Antibody variants against a GIY-YIG domain-containing protein

The target is a GIY-YIG domain-containing protein: MYFVYILECVDGTYYTGITNKLRNRIRRHQQGKGAKYTRGRLPVILRYIEICSGKSEALKREYQIKKMKRGEKEYLIKMFDKERMKNSVYPKEL

The starting antibody Fv, numbered sequentially along each chain, is: VH: QVQLVQSGAEVKKPGASVKVSCKASGYTSTLSRMNWVRQAPGQGLEWMGEIRAFNGKAYYDEKFQGRVTMTRDTSISTAYMELSRLRSDDTAVYYCARPDLISPIGLAYWGQGTTVTVSS VL: DIQMTQSPSFLSASVGDRVTITCRASQSIESYLAWYQQKPEKAPKRLIYKASTLDSGVPSRFSGSGSGTEFTLTISSLQPEDFATYYCQQDYSLTRTFGQGTKLEIK

Predicted starting complex, target first:
């Protein structure tokens, strides 16, 4: 199981990544041990999660999300926030 | 490019149930967020609900809550809508539709429609 | 639920006319609105998303504008193939709502 995720950086820019260990990956970003892009832009905030069945699907989805304009990414984030508030399947924190 | 192909027309009696299928083909995540929209003869579009393929969670319009069930089988890229306790005013064309994966606002891809006739 | 109200419900026009269709939301939907064209016995086709962005392959005579609660679809010079029913749809909430439709007929 892989996750595709969006982080909001301190400068308001978005970073998209994938991982099979979401909690650990986010912790590494916050510790400045993640991607080069996020190291210079701490703290980061987890804004979006999407679950994929495997790495290949996650890589394709990551590429698609990276092609989105900012407005489309904000739409994903907004819908995820609405789902989290109504649905206990997702973590309410993070 | 995504194609959505629906099951054939159905004729039902009041009180019965109908289950319409929608098979998606194309790129990965082809089911994505599958929506069901119906249109009674001479009437407008009526949104029924949405199922999320990744977790099977569905959101229904309140007027169908308790009568509609949306499911999916990701192994065959197929979504299903089942409507129970049919009435004559459930006679309509039923569409499956989903957003584009990159431009996700609105419903970019539509099935051909399935006519369901409920006659007494 | 967010109610979507289209006006007019019915419109008669001639080829070459400029046509405007209005859609109003009962609360702000920001720019999360799509416009659809539907011809008889066919599935709807998305024309415009995010209020003003044309879908690929949609003729430039179609345009959309608005944000918040009020939106318009404009056809600058009506063509014979544009006679159809048009729907707006909000995509702001987890439930979606269509307007009641605007039937555009040839005069």

All structures and binding outcomes described here are computed predictions, not measurements.

The first design applies light-chain Arg96Phe to the starting antibody, which serves as the reference. The arginine, in CDR-L3, grazes target Tyr75. The design ranks far worse and yields no reliable model of the complex. Although phenylalanine might seem a natural partner for tyrosine, this position may need a polar side chain that can donate a hydrogen bond.

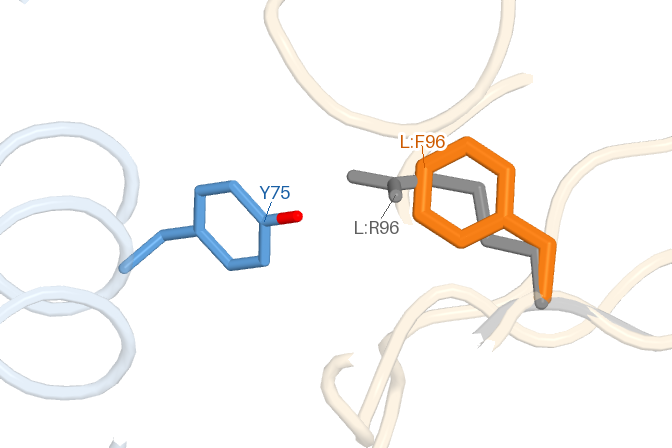
Light-chain Arg96Phe is shown with target Tyr75, the old side chain in gray, the new one in orange and the target in blue. These views use one predicted model apiece and draw its polar contacts as dashes; the description keeps to bonds found in a majority of the models.

The next design combines heavy-chain Ser103Tyr in CDR-H3 with light-chain Tyr49Lys in the framework. Both original residues lightly touch target Glu72. Predicted affinity is much lower, and the antibody cannot be placed with confidence. The bulky tyrosine may crowd the loop, or the framework may miss its own tyrosine, but the effects cannot be separated.

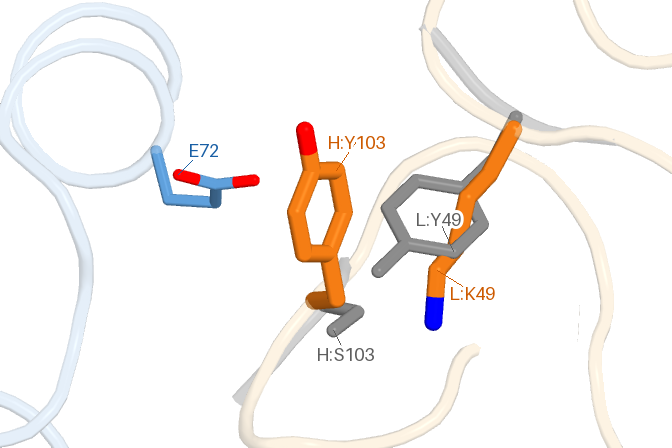
Heavy-chain Ser103Tyr/light-chain Tyr49Lys is shown with target Glu72.

Heavy-chain Arg33Trp/light-chain Tyr49His alters a CDR-H1 arginine at the edge of target Tyr75, along with the same framework tyrosine near target Glu72. This pair comes out far behind in the prediction, with no dependable binding geometry. Loss of the tyrosine is common to this design and the previous one, though exchanging a flexible cation for a broad indole could be equally responsible.

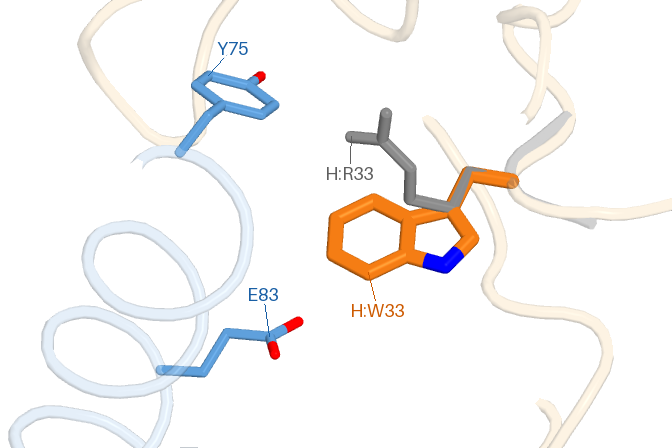
Heavy-chain Arg33Trp appears with target Tyr75 and Glu83.

In heavy-chain Phe54Val/light-chain Tyr92Asp, two aromatic residues are replaced. The CDR-H2 phenylalanine rests against target Ile51 and Tyr90, while the CDR-L3 tyrosine lies along target Lys82 and forms a backbone hydrogen bond to it. The design ranks better and becomes the reference. The valine retains only the contact with target Ile51. The aspartate keeps the backbone bond and adds salt bridges to target Lys78 and Lys82, a helical turn apart. Matching this positive patch is the likely benefit, although neither replacement is tested alone.

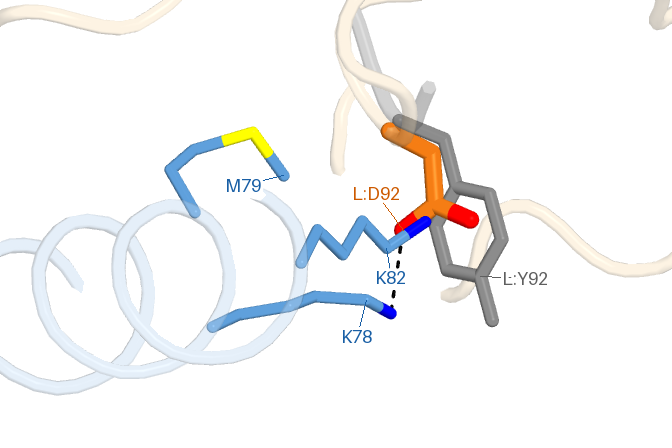
Light-chain Tyr92Asp is drawn with target Lys78, Met79 and Lys82.

Heavy-chain Lys57Gln/light-chain Glu30Arg changes a CDR-H2 lysine that skims target Asn87 and a CDR-L1 glutamate that forms a salt bridge with target Lys78. It ranks far worse, and no credible complex emerges. The charge reversal is the more plausible cause, since it would turn attraction to the target lysine into repulsion.

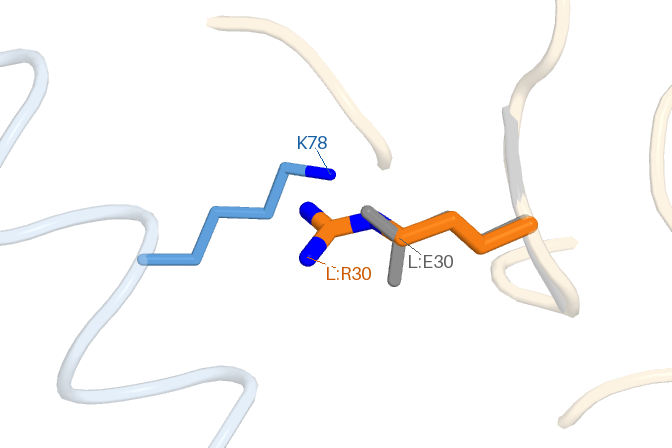
Light-chain Glu30Arg is shown with target Lys78.

Light-chain Ser93Tyr enlarges a CDR-L3 residue that has only marginal contact with target Met79 and Lys82. Predicted affinity is about the same, and the reference stands. The new ring leans on target Lys82, while heavy-chain Tyr59 loses its packing against target Glu83. The gain and the loss may cancel.

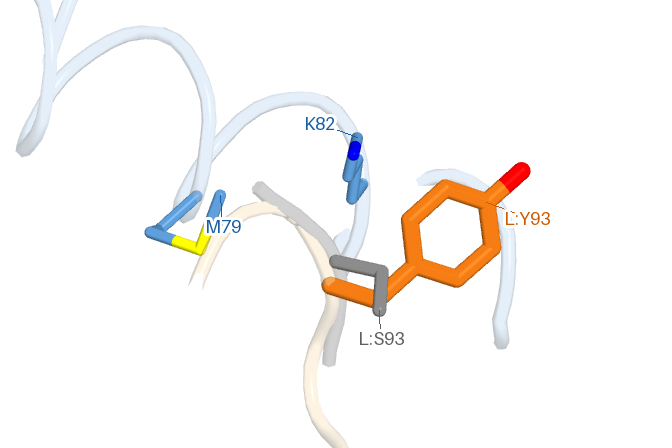
Light-chain Ser93Tyr appears with target Met79 and Lys82.

The following design carries heavy-chain Pro104Met/light-chain Asp92Gln. The CDR-H3 proline nestles among target Met68, Glu72 and Tyr75, and the aspartate pairs with target Lys78 and Lys82. The prediction puts this design far behind and leaves its placement uncertain. Methionine lacks the ring that restrains proline's backbone, and glutamine cannot form salt bridges, so both loop shape and charge pairing may suffer.

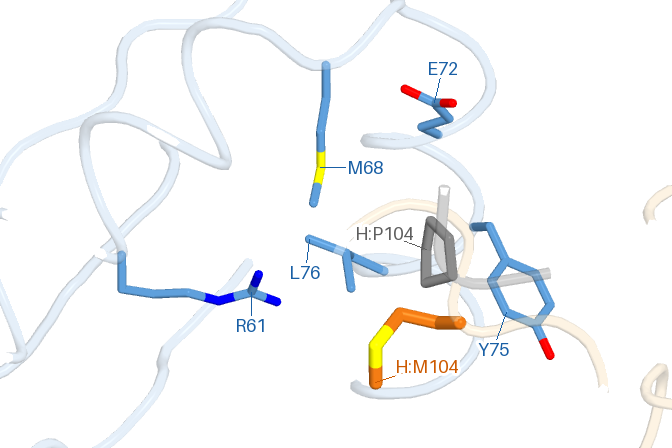
Heavy-chain Pro104Met is drawn with target Arg61, Met68, Glu72, Tyr75 and Leu76.

Heavy-chain Asn55Phe/light-chain Leu94Ala replaces a CDR-H2 asparagine that just reaches target Val89 and a CDR-L3 leucine seated against target Lys82, Glu83 and Lys86. The result is a much lower predicted affinity, without a trustworthy bound structure. Charged side chains have nonpolar stems that leucine can cover and alanine largely cannot. Losing that cover could explain the drop, as could the bulk of the added phenyl ring.

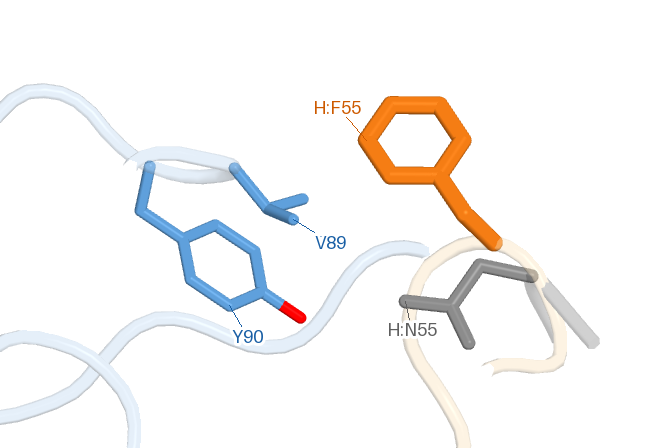
Heavy-chain Asn55Phe is shown with target Val89 and Tyr90.

Heavy-chain Ser29Asp/Lys57Asn involves a CDR-H1 serine with no persistent target contact and the lysine bordering target Asn87. It ranks about level with the reference and is not carried forward. The aspartate likewise finds no lasting partner, and the asparagine still brushes target Asn87. The lysine thus seems dispensable, which supports suspecting light-chain Glu30Arg in the earlier pair.

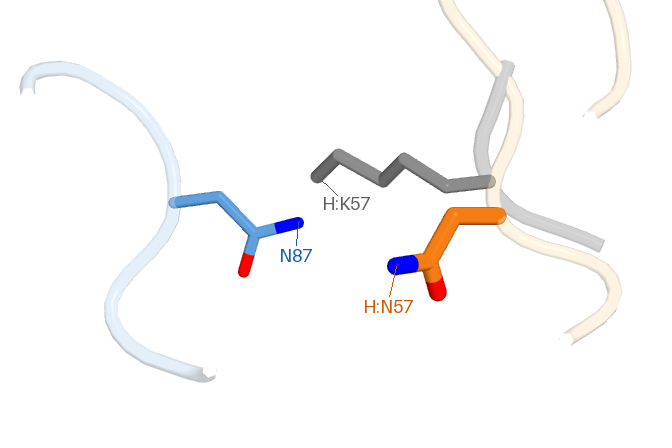
Heavy-chain Lys57Asn appears with target Asn87.

Heavy-chain Ile102His changes a CDR-H3 residue that fits against target Gln64 and Met68. This design ranks worse. The histidine instead lies against target Lys67 and hydrogen-bonds to it, while neighboring heavy-chain Leu101 loses its backbone hydrogen bond to target Arg61. Heavy-chain Val54 gains packing with target Glu50 and Cys52 and a bond between its backbone and that of target Ser53. These additions apparently do not repay the loss of aliphatic packing and backbone anchoring in CDR-H3.

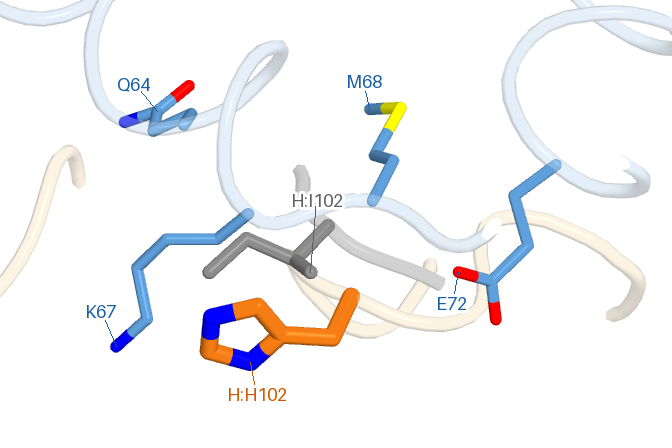
Heavy-chain Ile102His is drawn with target Gln64, Lys67, Met68 and Glu72.

With heavy-chain Arg52Tyr/Ser103Val, the residues replaced are a CDR-H2 arginine salt-bridged to target Glu83 and the serine beside target Glu72. Predicted affinity is lower. The tyrosine touches target Glu83 but cannot pair with its charge, and the valine reaches target Glu72 no better than serine. Heavy-chain Pro104 trades target Met68 for Leu76, and heavy-chain Tyr59 picks up target Lys86. The missing salt bridge is the simplest explanation, though the shift in CDR-H3 may contribute.

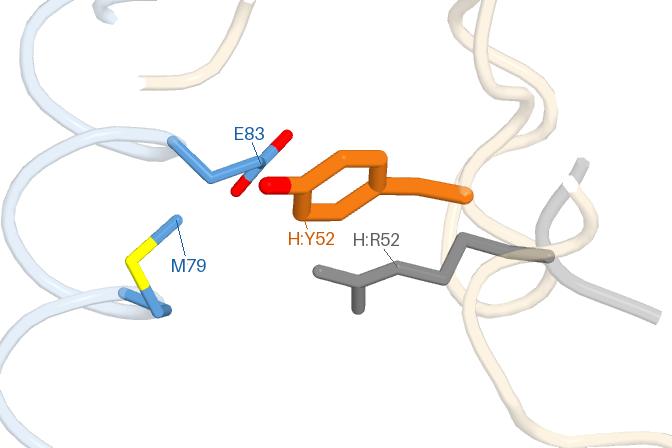
Heavy-chain Arg52Tyr is shown with target Met79 and Glu83.

Heavy-chain Pro104Ile/light-chain Arg96Met returns to the proline lying among target Met68, Glu72 and Tyr75, and to the CDR-L3 arginine, which hydrogen-bonds to target Tyr75 in this reference. The design comes out far behind, with no well-defined predicted complex. Either replacement could be responsible. Together with the earlier designs, it suggests that hydrophobic bulk is a poor substitute for the proline's shape or the arginine's polarity.

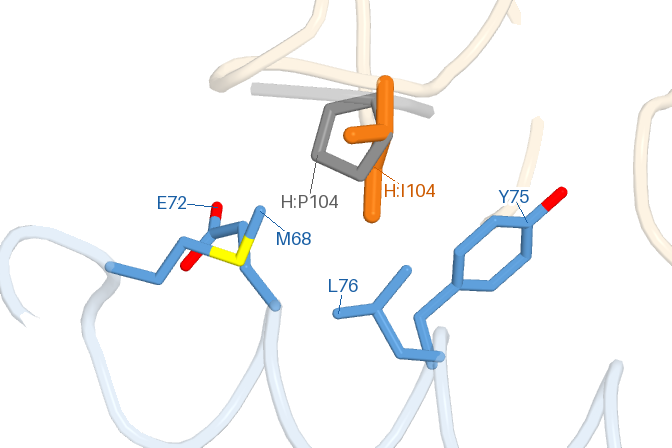
Heavy-chain Pro104Ile appears with target Met68, Glu72, Tyr75 and Leu76.

Heavy-chain Ser29Phe puts an aromatic ring in place of the CDR-H1 serine that has no lasting contact with the target. It ranks far better and becomes the reference. The phenylalanine has no stable target contact either, but heavy-chain Thr28 now hydrogen-bonds to target Lys60, and heavy-chain Leu31 settles against target Glu57 and Arg61. Meanwhile, heavy-chain Tyr59 lets go of target Glu83. The ring probably packs within the antibody and positions the loop against the target helix, a role for which serine and aspartate are poorly suited.

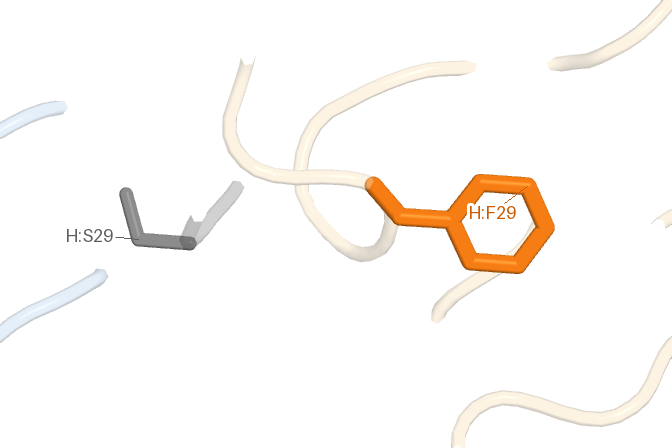
Heavy-chain Ser29Phe is shown with no target residue near enough to draw.

Next comes heavy-chain Arg33Gly/light-chain Arg96His. In the current reference, the heavy-chain arginine forms a salt bridge with target Glu83, and the light-chain arginine lightly contacts target Tyr75. The pair comes out behind in the prediction. Glycine gives up the bridge, histidine only grazes target Tyr75 and Met79, and light-chain Asp91 loses a hydrogen bond to target Tyr75. Heavy-chain Tyr59 regains target Glu83 and light-chain Leu94 reaches target Met79, but the polar losses seem to weigh more.

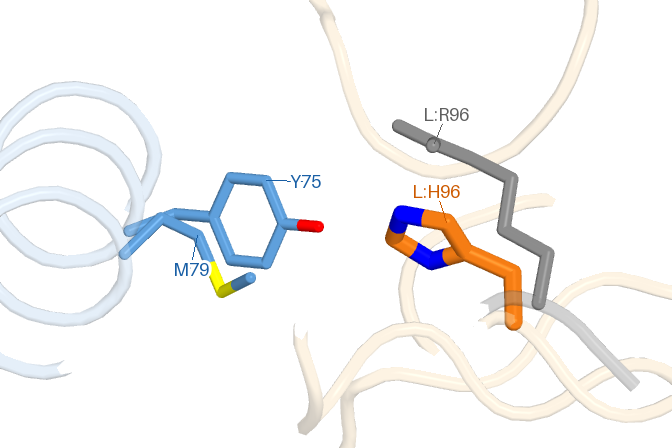
Light-chain Arg96His is drawn with target Tyr75 and Met79.

Heavy-chain Asn55Asp/light-chain Lys50Phe replaces an asparagine now in glancing contact with target Ile51 and a CDR-L2 lysine at the fringe of target Gly71 and Glu72. Predicted affinity is higher, and both replacements are kept. The aspartate has no consistent target partner, while the phenylalanine lies against target Gly71. Heavy-chain Tyr59 recovers its hydrogen bond and packing with target Glu83, and light-chain Asp91 exchanges its backbone bond to target Tyr75 for packing. Glycine leaves a helix surface open to a flat ring, which may explain the gain, although the aspartate could help indirectly.

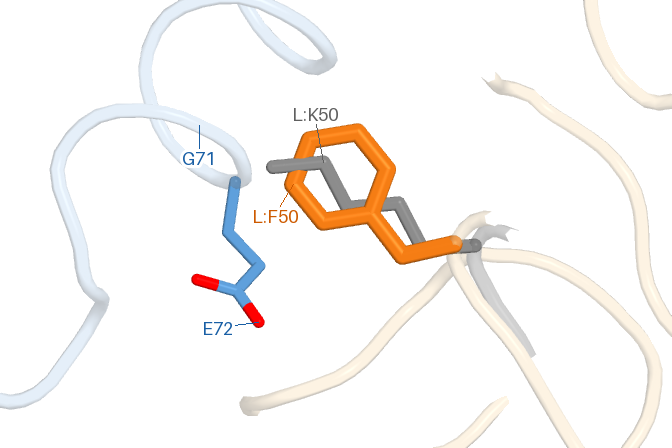
Light-chain Lys50Phe appears with target Gly71 and Glu72.

This last design is the best overall, ranking far better than the start and having a confidently modeled interface. It carries heavy-chain Ser29Phe/Phe54Val/Asn55Asp and light-chain Lys50Phe/Tyr92Asp.

Its sequence is: VH: QVQLVQSGAEVKKPGASVKVSCKASGYTFTLSRMNWVRQAPGQGLEWMGEIRAVDGKAYYDEKFQGRVTMTRDTSISTAYMELSRLRSDDTAVYYCARPDLISPIGLAYWGQGTTVTVSS VL: DIQMTQSPSFLSASVGDRVTITCRASQSIESYLAWYQQKPEKAPKRLIYFASTLDSGVPSRFSGSGSGTEFTLTISSLQPEDFATYYCQQDDSLTRTFGQGTKLEIK

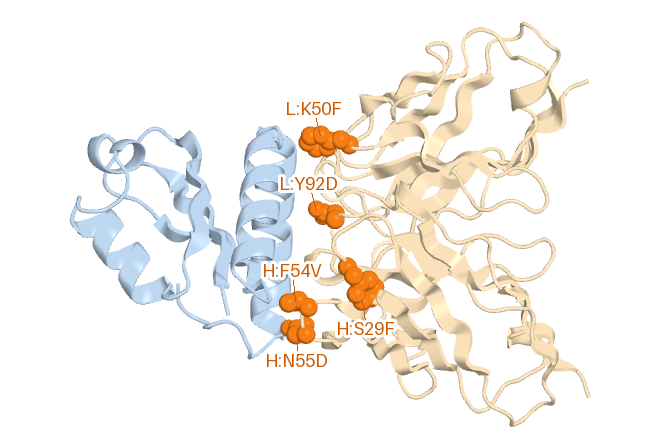
The whole final complex is shown with the target in pale blue, the antibody in pale orange and the side chains that differ from the start as orange spheres.

Against this target, the predictions favor a nonpolar CDR-H3 flanked by matched charges. Heavy-chain Leu101, Ile102, Pro104 and Ile105 cover the target surface from Gln64 through Met68 to Tyr75, which also meets the ring of light-chain Tyr32 and hydrogen-bonds to light-chain Asp91. Acidic residues at light-chain positions 30 and 92 suit the patch formed by target Lys78 and Lys82. Arginines at heavy-chain positions 33 and 52 suit target Glu83, and light-chain Leu94 covers the nearby side-chain stems. Phenylalanine is favored at heavy-chain position 29, apparently to support CDR-H1, and less certainly at light-chain position 50, over target Gly71.

The predictions disfavor histidine at heavy-chain position 102 and phenylalanine at light-chain position 96. On the weaker evidence of paired replacements, they also argue against removing or reversing the matched charges, replacing heavy-chain Pro104 or light-chain Tyr49, enlarging heavy-chain Ser103, and shortening light-chain Leu94.